Single substitutions in a minibinder against a DUF2200 domain-containing protein

The target was a DUF2200 domain-containing protein.

Target sequence: MNKATNHNERIRTMTFASVYPHYVAKIEKKGRTKAELHQVITWLTGYDEADILRHIRENSTFETFFAEATLNPNASLITGVICGYRVEEIEDPLTQQVRYLDKLVDELAKGRKMEKILRAS

Starting binder: SSQEEAEEAEQKRLGKRLAELFDAFYENGENLSEAEKAEAKRIYREMMERFGSGSEAYVVFLKKLDQ

Folding the sequences together gives this model.
Amino acid sequence: MNKATNHNERIRTMTFASVYPHYVAKIEKKGRTKAELHQVITWLTGYDEADILRHIRENSTFETFFAEATLNPNASLITGVICGYRVEEIEDPLTQQVRYLDKLVDELAKGRKMEKILRAS
Amino acid sequence: SSQEEAEEAEQKRLGKRLAELFDAFYENGENLSEAEKAEAKRIYREMMERFGSGSEAYVVFLKKLDQ
């Protein structure tokens, strides 16, 4: 119980800016582009380019990043395993939202077509 | 299938262990033993290469292990 709570708190206080270069590196190694990464982030969060850059500039925590977002209502269609856990089964909402982004970035890196990544009902 | 269930259980076991090492690292002032560092790197590599799952938040943690 306390261990799971501590883990979620560590995820919550990590900053988007600290992780962002690693999202970029992961997908660029596979021939995808930063523009495609931003397209995925926009789909998930409702953020335009200026919003994304602002959260980087302001060193927003994941808590702030997702609290200010308008999460896509189709995010619940994101399923599958990231880091040993099914994203659809994660109980902590913020950890789940971070893992949604992880899953979409992973799909970009695996060469999945954008129309499959950006879930339509 | 029972094979898919076994593979998912193994992924869960590894994911839980990696989360424990992540938490221990930060609880101990960003310290792990050399054995624990090697274990964390091995687990993450296995998760990426064998099971195709990863989180860039763990990449931040793993890079700190190399400093």
């Amino acid at each position: 119980m306390n261990k799971a709570t501590n883990h979620n708190e560590r995820i919550r206080t990590m900053t988007f800016a600290s992780v962002y270069p690693h999202y970029v590196a992961k997908i660029e190694k596979k021939g995808r582009t930063k523009a495609e990464l931003h397209q995925v982030i926009t789909w998930l969060t409702g953020y335009d380019e200026a919003d994304i850059l602002r959260h980087i500039r302001e060193n927003s925590t994941f808590e702030t990043f997702f609290a200010e977002a308008t999460l896509n209502p189709n995010a619940s269609l994101i399923t599958g395993v990231i880091c040993g856990y099914r994203v659809e089964e994660i109980e902590d909402p913020l950890t789940q939202q971070v893992r949604y982004l992880d899953k979409l970035v992973d799909e970009l890196a695996k060469g999945r077509k954008m129309e499959k990544i950006l879930r339509a009902s | 299938s029972s094979q898919e269930e076994a593979e998912e259980a193994e992924q869960k076991r590894l994911g839980k262990r990696l989360a424990e090492l992540f938490d221990a690292f930060y609880e101990n002032g960003e310290n792990l033993s050399e054995a624990e560092k090697a274990e964390a790197k091995r687990i993450y590599r296995e998760m990426m290469e064998r099971f195709g799952s990863g989180s860039e938040a763990y990449v931040v943690f793993l890079k700190k292990l190399d400093q």

Every structure and outcome described here came from computation rather than from measurement.

1. Carrying serine 55 to arginine, the binder formed a predicted interaction far weaker than that of its parent, the starting design. In a binder loop, Ser55 had hydrogen-bonded to target Arg99 and Asp102. The larger side chain apparently did not suit this parent, but the new complex could not be modelled reliably, so the cause remained unclear. The substitution was dropped.

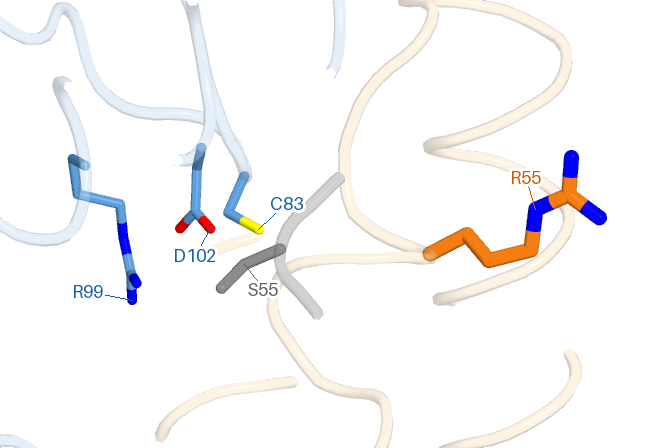
Serine 55 (gray) to arginine (orange), laid onto the parent's pose, with target Cys83, Arg99 and Asp102 in blue. In every panel, a dashed line is a polar contact in that particular model; some don't hold up in repeat predictions, and the text doesn't count them.

2. Glutamate 27 to tyrosine was a probable impairment to computed binding. Glu27, in the binder's first helix, had formed a salt bridge with target Arg10, whereas the uncharged tyrosine lay against target Leu94. The whole binder shifted, and its Phe22 lost contact with target His7 and Arg10, so the cost may have extended beyond the missing charge pair. Glutamate stayed.

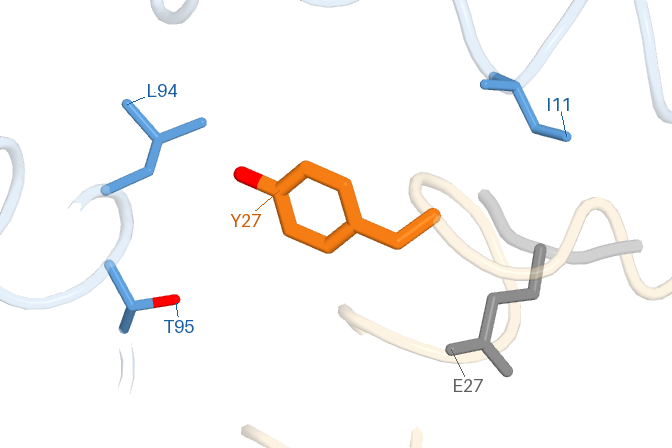
Glutamate 27 to tyrosine, with the parent laid onto the new pose, near target Ile11, Leu94 and Thr95.

3. Under alanine 57 to isoleucine, the predicted affinity moved upward. Alanine, in the binder's third helix, had touched target Met14, and isoleucine kept that contact while reaching target Val98. Its larger nonpolar side chain probably filled this hydrophobic patch better, although the binder also lost its salt bridges to target Arg10 and gained one to target Glu89. This design became the parent.

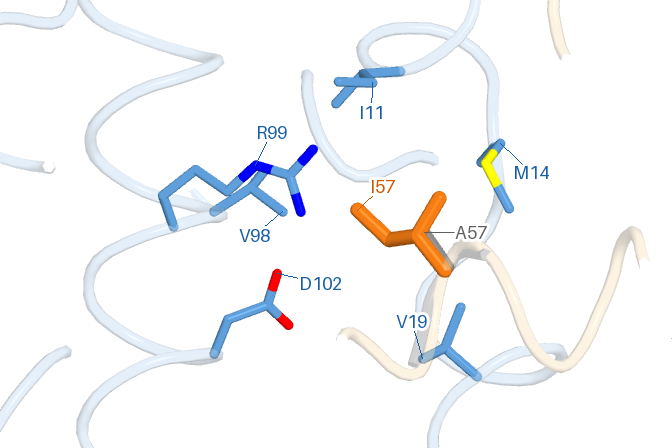
Alanine 57 to isoleucine, among target Ile11, Met14, Val19 and Val98.

4. With glutamine 11 changed to lysine, the modelled interaction was weaker than the parent's. From the binder's first helix, Gln11 had rested against target Val81 and Gly84 and hydrogen-bonded to the latter's backbone. Lysine only grazed these residues, suggesting that a neutral amide fitted this target loop better than a long, charged side chain. Glutamine was retained.

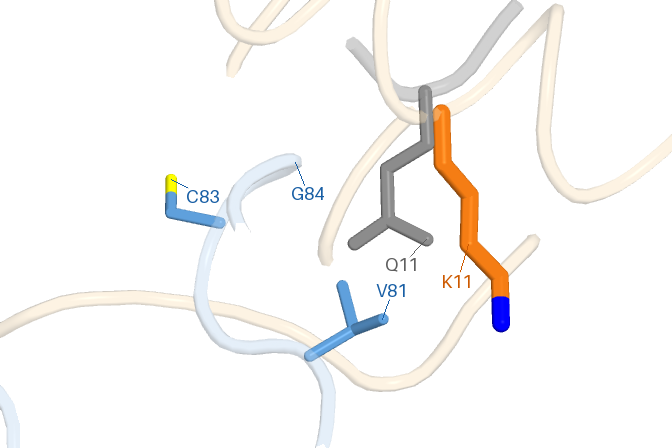
Glutamine 11 to lysine, beside target Val81, Cys83 and Gly84.

5. Lysine 12 to leucine registered as a likely loss in predicted binding. Binder Lys12 had formed a salt bridge with target Glu89, despite lying near the positive target Arg86. Leucine instead packed against target Val81, Gly84 and Tyr85. The new packing and the relief from repulsion apparently did not repay the lost salt bridge, and the parent stood.

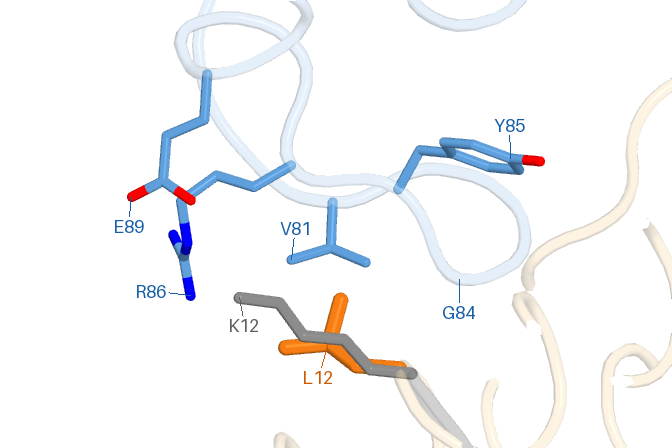
Lysine 12 to leucine, with target Val81, Gly84, Tyr85, Arg86 and Glu89.

6. Under glycine 54 to asparagine, the expected affinity moved downward. The backbone of this binder loop residue had hydrogen-bonded to target Lys26, and asparagine bonded to the same partner. Nearby, binder Ile57 exchanged target Val98 for Phe62. These contacts did not clearly explain the loss, though the loop may have relied on backbone angles that glycine adopts easily. Glycine was kept.

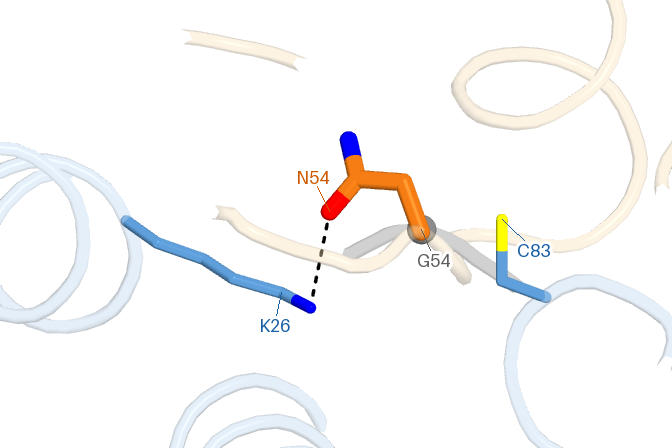
Glycine 54 to asparagine, near target Lys26 and Cys83.

7. Carrying serine 55 to histidine, the binder was predicted to bind far more weakly than the parent. Histidine preserved the hydrogen bonds to target Arg99 and Asp102 and added packing against both, so its own contacts offered no explanation. Binder Ile57 lost target Val98, however, and the backbone bond to target Lys110 moved from binder Gly52 to Phe51, hinting that the rigid ring disturbed the loop. The design was set aside.

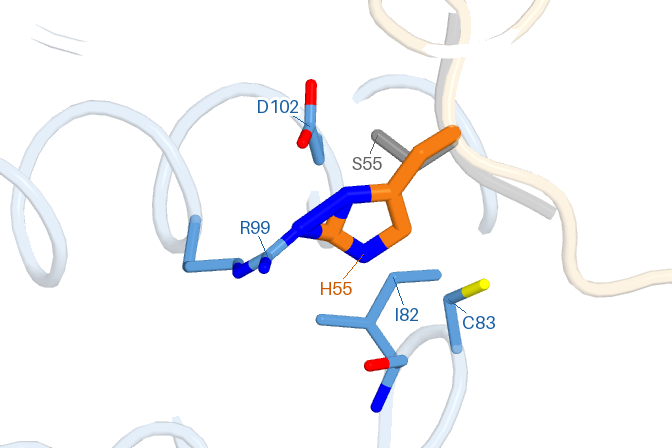
Serine 55 to histidine, with target Ile82, Cys83, Arg99 and Asp102.

8. Alanine 19 to glutamine was a probable improvement in modelled binding. On the binder's first helix, alanine had scarcely reached target His7 and Tyr85. Glutamine packed against both rings and hydrogen-bonded to Tyr85, so its length and polar tip seemed to bridge a gap. The salt bridge from binder Lys12 to target Glu89 disappeared, but the design became the parent, now holding Gln19 and Ile57.

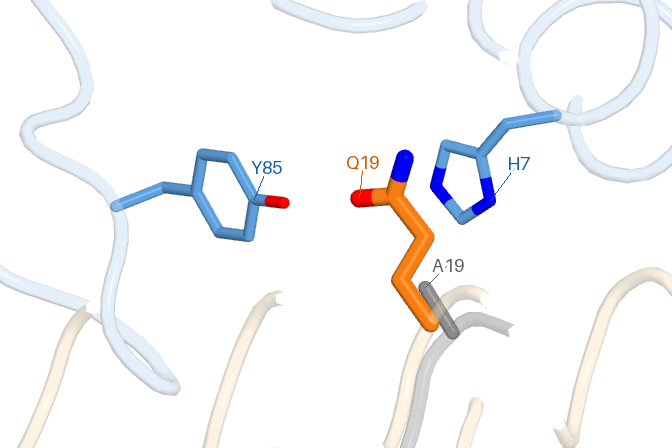
Alanine 19 to glutamine, beside target His7 and Tyr85.

9. Under methionine 47 to histidine, the computed affinity hardly moved. Either side chain, projecting from the binder's second helix, lay against target Cys83. Extra packing elsewhere on that target loop may have balanced the lost backbone bond between binder Gly54 and target Lys26. Methionine remained.

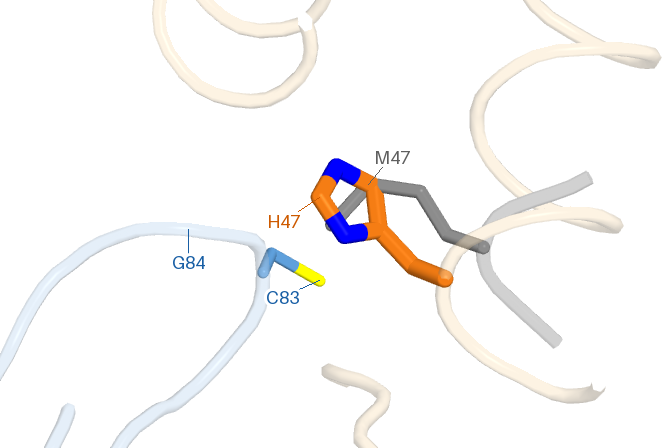
Methionine 47 to histidine, near target Cys83 and Gly84.

10. With glycine 15 changed to threonine, the predicted interaction was much weaker than the parent's. Gly15, in the binder's first helix, had just brushed target Cys83, Gly84 and Tyr85. Threonine pressed against Cys83 and Tyr85 and hydrogen-bonded to the Cys83 backbone, but binder Gln19 and Tyr58 lost their packing on this target loop. The added bulk probably disrupted a close fit, and glycine stayed.

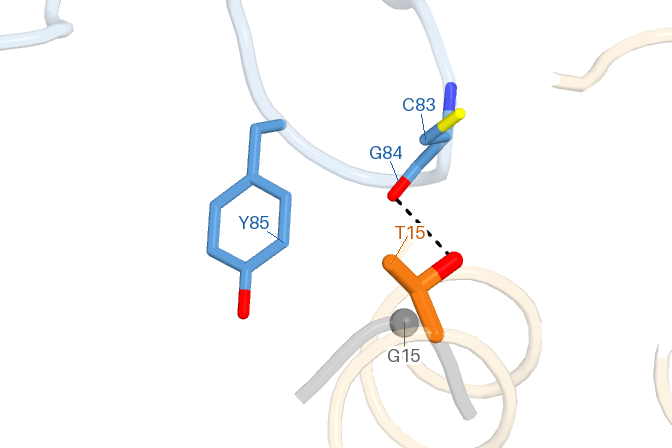
Glycine 15 to threonine, with target Cys83, Gly84 and Tyr85.

11. Phenylalanine 22 to isoleucine came out as a large impairment in predicted binding. From the binder's first helix, the ring had covered target His7, Arg10, Ile11 and Met14, while isoleucine made only glancing contact with Arg10. Hydrogen bonds from binder Gln19 and Asp23 also vanished. The shorter, branched side chain presumably could not replace a broad aromatic face, so phenylalanine was retained.

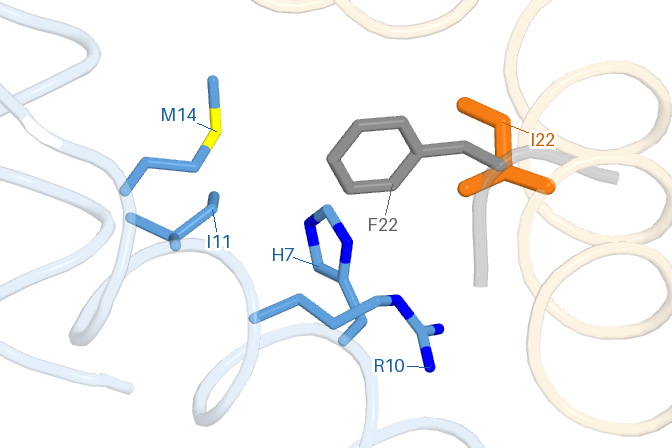
Phenylalanine 22 to isoleucine, among target His7, Arg10, Ile11 and Met14.

12. Under glutamate 56 to aspartate, the modelled affinity stayed about level. In the binder's third helix, both acids touched target His22, Tyr23 and Lys26, formed a salt bridge with Lys26, and sat near the negative target Asp102. Shortening the side chain apparently preserved the balance of attraction and repulsion. The parent was unchanged.

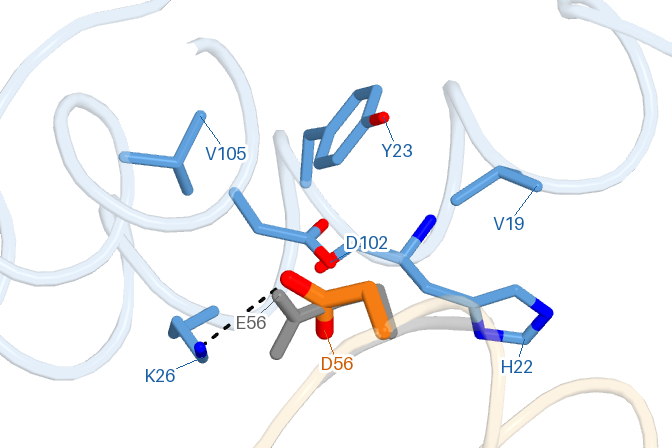
Glutamate 56 to aspartate, with target His22, Tyr23, Lys26 and Asp102.

13. Carrying tyrosine 26 to leucine, the binder formed a weaker computed interaction than the parent did. Both residues leaned on target Arg10 from the first helix. Elsewhere, although new polar contacts appeared, binder Gln19 and Phe22 lost their packing against target His7, and Gln19 lost its hydrogen bond to target Tyr85. The ring may therefore have helped seat the helix, and it was kept.

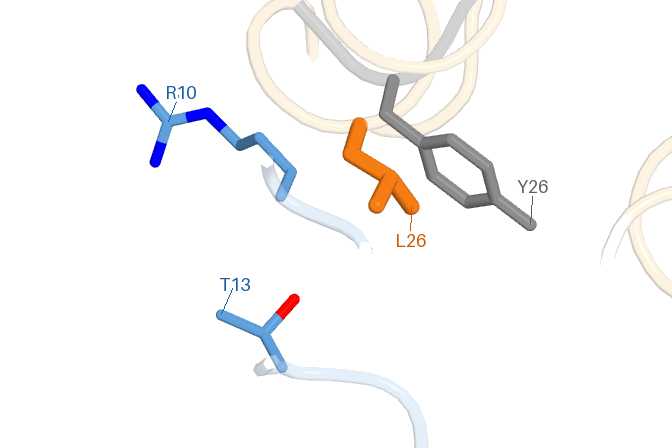
Tyrosine 26 to leucine, beside target Arg10 and Thr13.

14. Serine 55 to arginine, made on the current parent, was a probable improvement in predicted binding. Serine had hydrogen-bonded to target Arg99 and Asp102. Arginine packed against both and against target Ile82, formed a salt bridge with Asp102, and hydrogen-bonded to target His7, apparently outweighing the like charge of Arg99. The same substitution had fared very poorly in design 1, which lacked binder Gln19 and Ile57. One or both presumably made it workable, but no design separated their roles. This design became the parent.

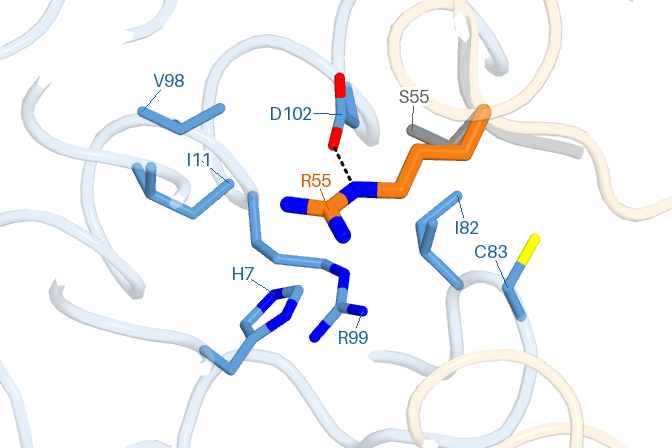
Serine 55 to arginine, among target His7, Ile82, Arg99 and Asp102.

15. Under lysine 16 to arginine, the expected affinity was essentially unmoved. Either residue on the binder's first helix only skimmed target Tyr85. Exchanging one positive side chain for another probably mattered little with so slight a contact, and lysine stayed.

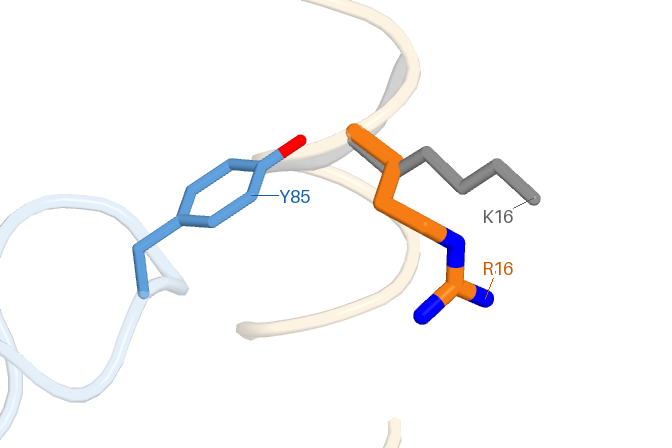
Lysine 16 to arginine, near target Tyr85.

16. With glycine 15 changed to arginine, the predicted interaction was far weaker than the parent's. Glycine had lightly touched the target loop from Cys83 to Tyr85, and no dependable placement of the binder emerged with arginine. Together with the threonine result, this suggested that there was little room for a side chain. The substitution was discarded.

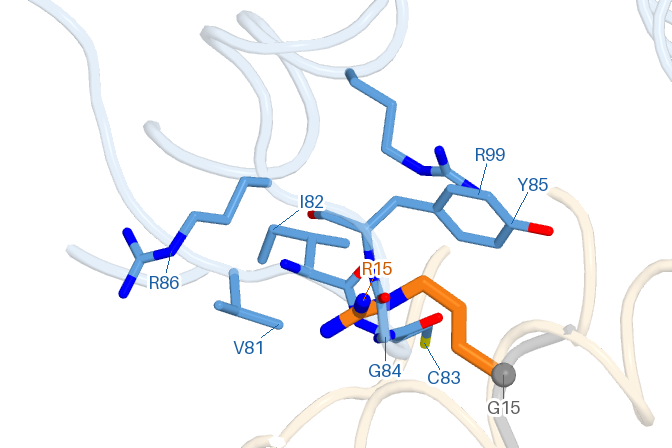
Glycine 15 to arginine, laid onto the parent's pose, with target Cys83, Gly84 and Tyr85.

17. Arginine 55 to lysine amounted to a severe impairment in computed binding. Lysine remained close to the positive target Arg99 and touched target Cys83 and Asp102, but lacked arginine's salt bridge to Asp102, hydrogen bond to target His7 and packing against target Ile82. Positive charge alone seemed insufficient without the reach and multiple hydrogen-bond donors of the guanidinium group. Arginine was retained.

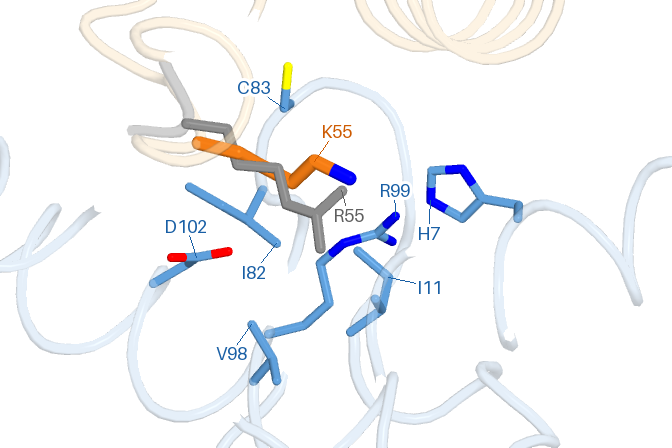
Arginine 55 to lysine, with target His7, Ile82, Cys83, Arg99 and Asp102.

18. Under glutamate 56 to alanine, the predicted affinity showed no clear movement. Alanine kept contact with target Tyr23 and picked up Val19, while giving up target His22 and the salt bridge to Lys26. Relief from the like charge of target Asp102 may have offset those losses, although contacts also rearranged around binder Gln19 and Arg55. The parent stood.

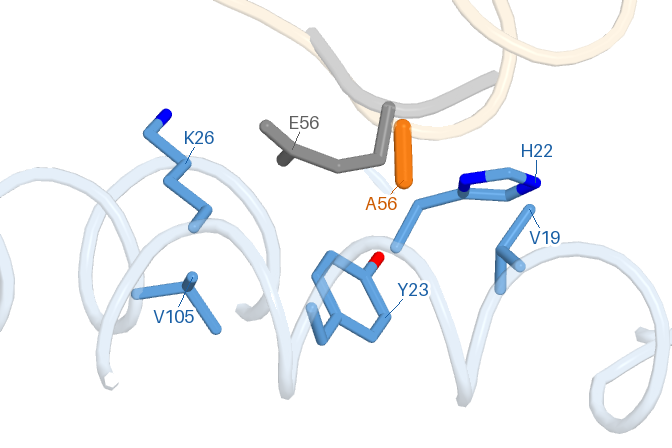
Glutamate 56 to alanine, beside target Val19, His22, Tyr23 and Lys26.

The best binder overall was design 14, which combined alanine 57 to isoleucine, alanine 19 to glutamine and serine 55 to arginine. It was predicted to bind far better than the starting design, and its interface was modelled with confidence.

Final binder: SSQEEAEEAEQKRLGKRLQELFDAFYENGENLSEAEKAEAKRIYREMMERFGSGREIYVVFLKKLDQ

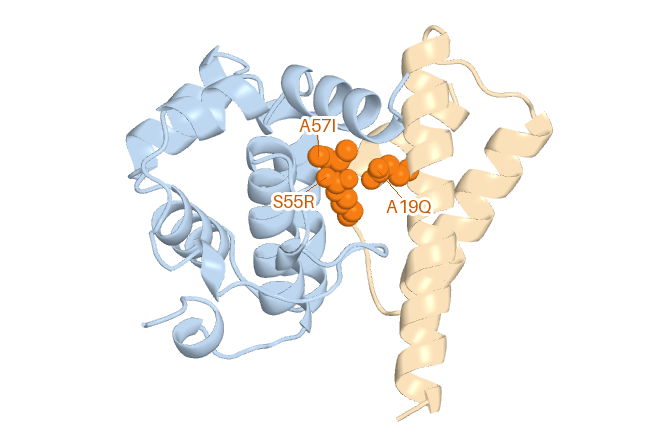
The final complex, with the target pale blue, the binder pale orange and side chains that differ from the start as orange spheres.

On the binder's first helix, the predictions favored aromatic rings at positions 22 and 26, facing the target surface around Arg10. They also favored neutral amides at positions 11 and 19, where glutamines bonded to the target's Gly84 backbone and to its Tyr85. Between them, binder position 15 did best as glycine, probably because it let the target loop approach closely.

In the binder's loop and third helix, the predictions preferred glycine at 54, a larger hydrophobic residue such as isoleucine at 57 against target Met14, and arginine at 55 spanning target His7 and Asp102. That arginine helped only in the parent holding Gln19 and Ile57, so the three are best carried together. Binder positions 16, 47 and 56 tolerated the replacements tried.

The changes to avoid in the binder, according to the predictions, were bulk at 15, aliphatic replacements for the rings at 22 and 26, lysine at 11, histidine or lysine at 55, and trading the charges at 12 and 27 for leucine and tyrosine, respectively.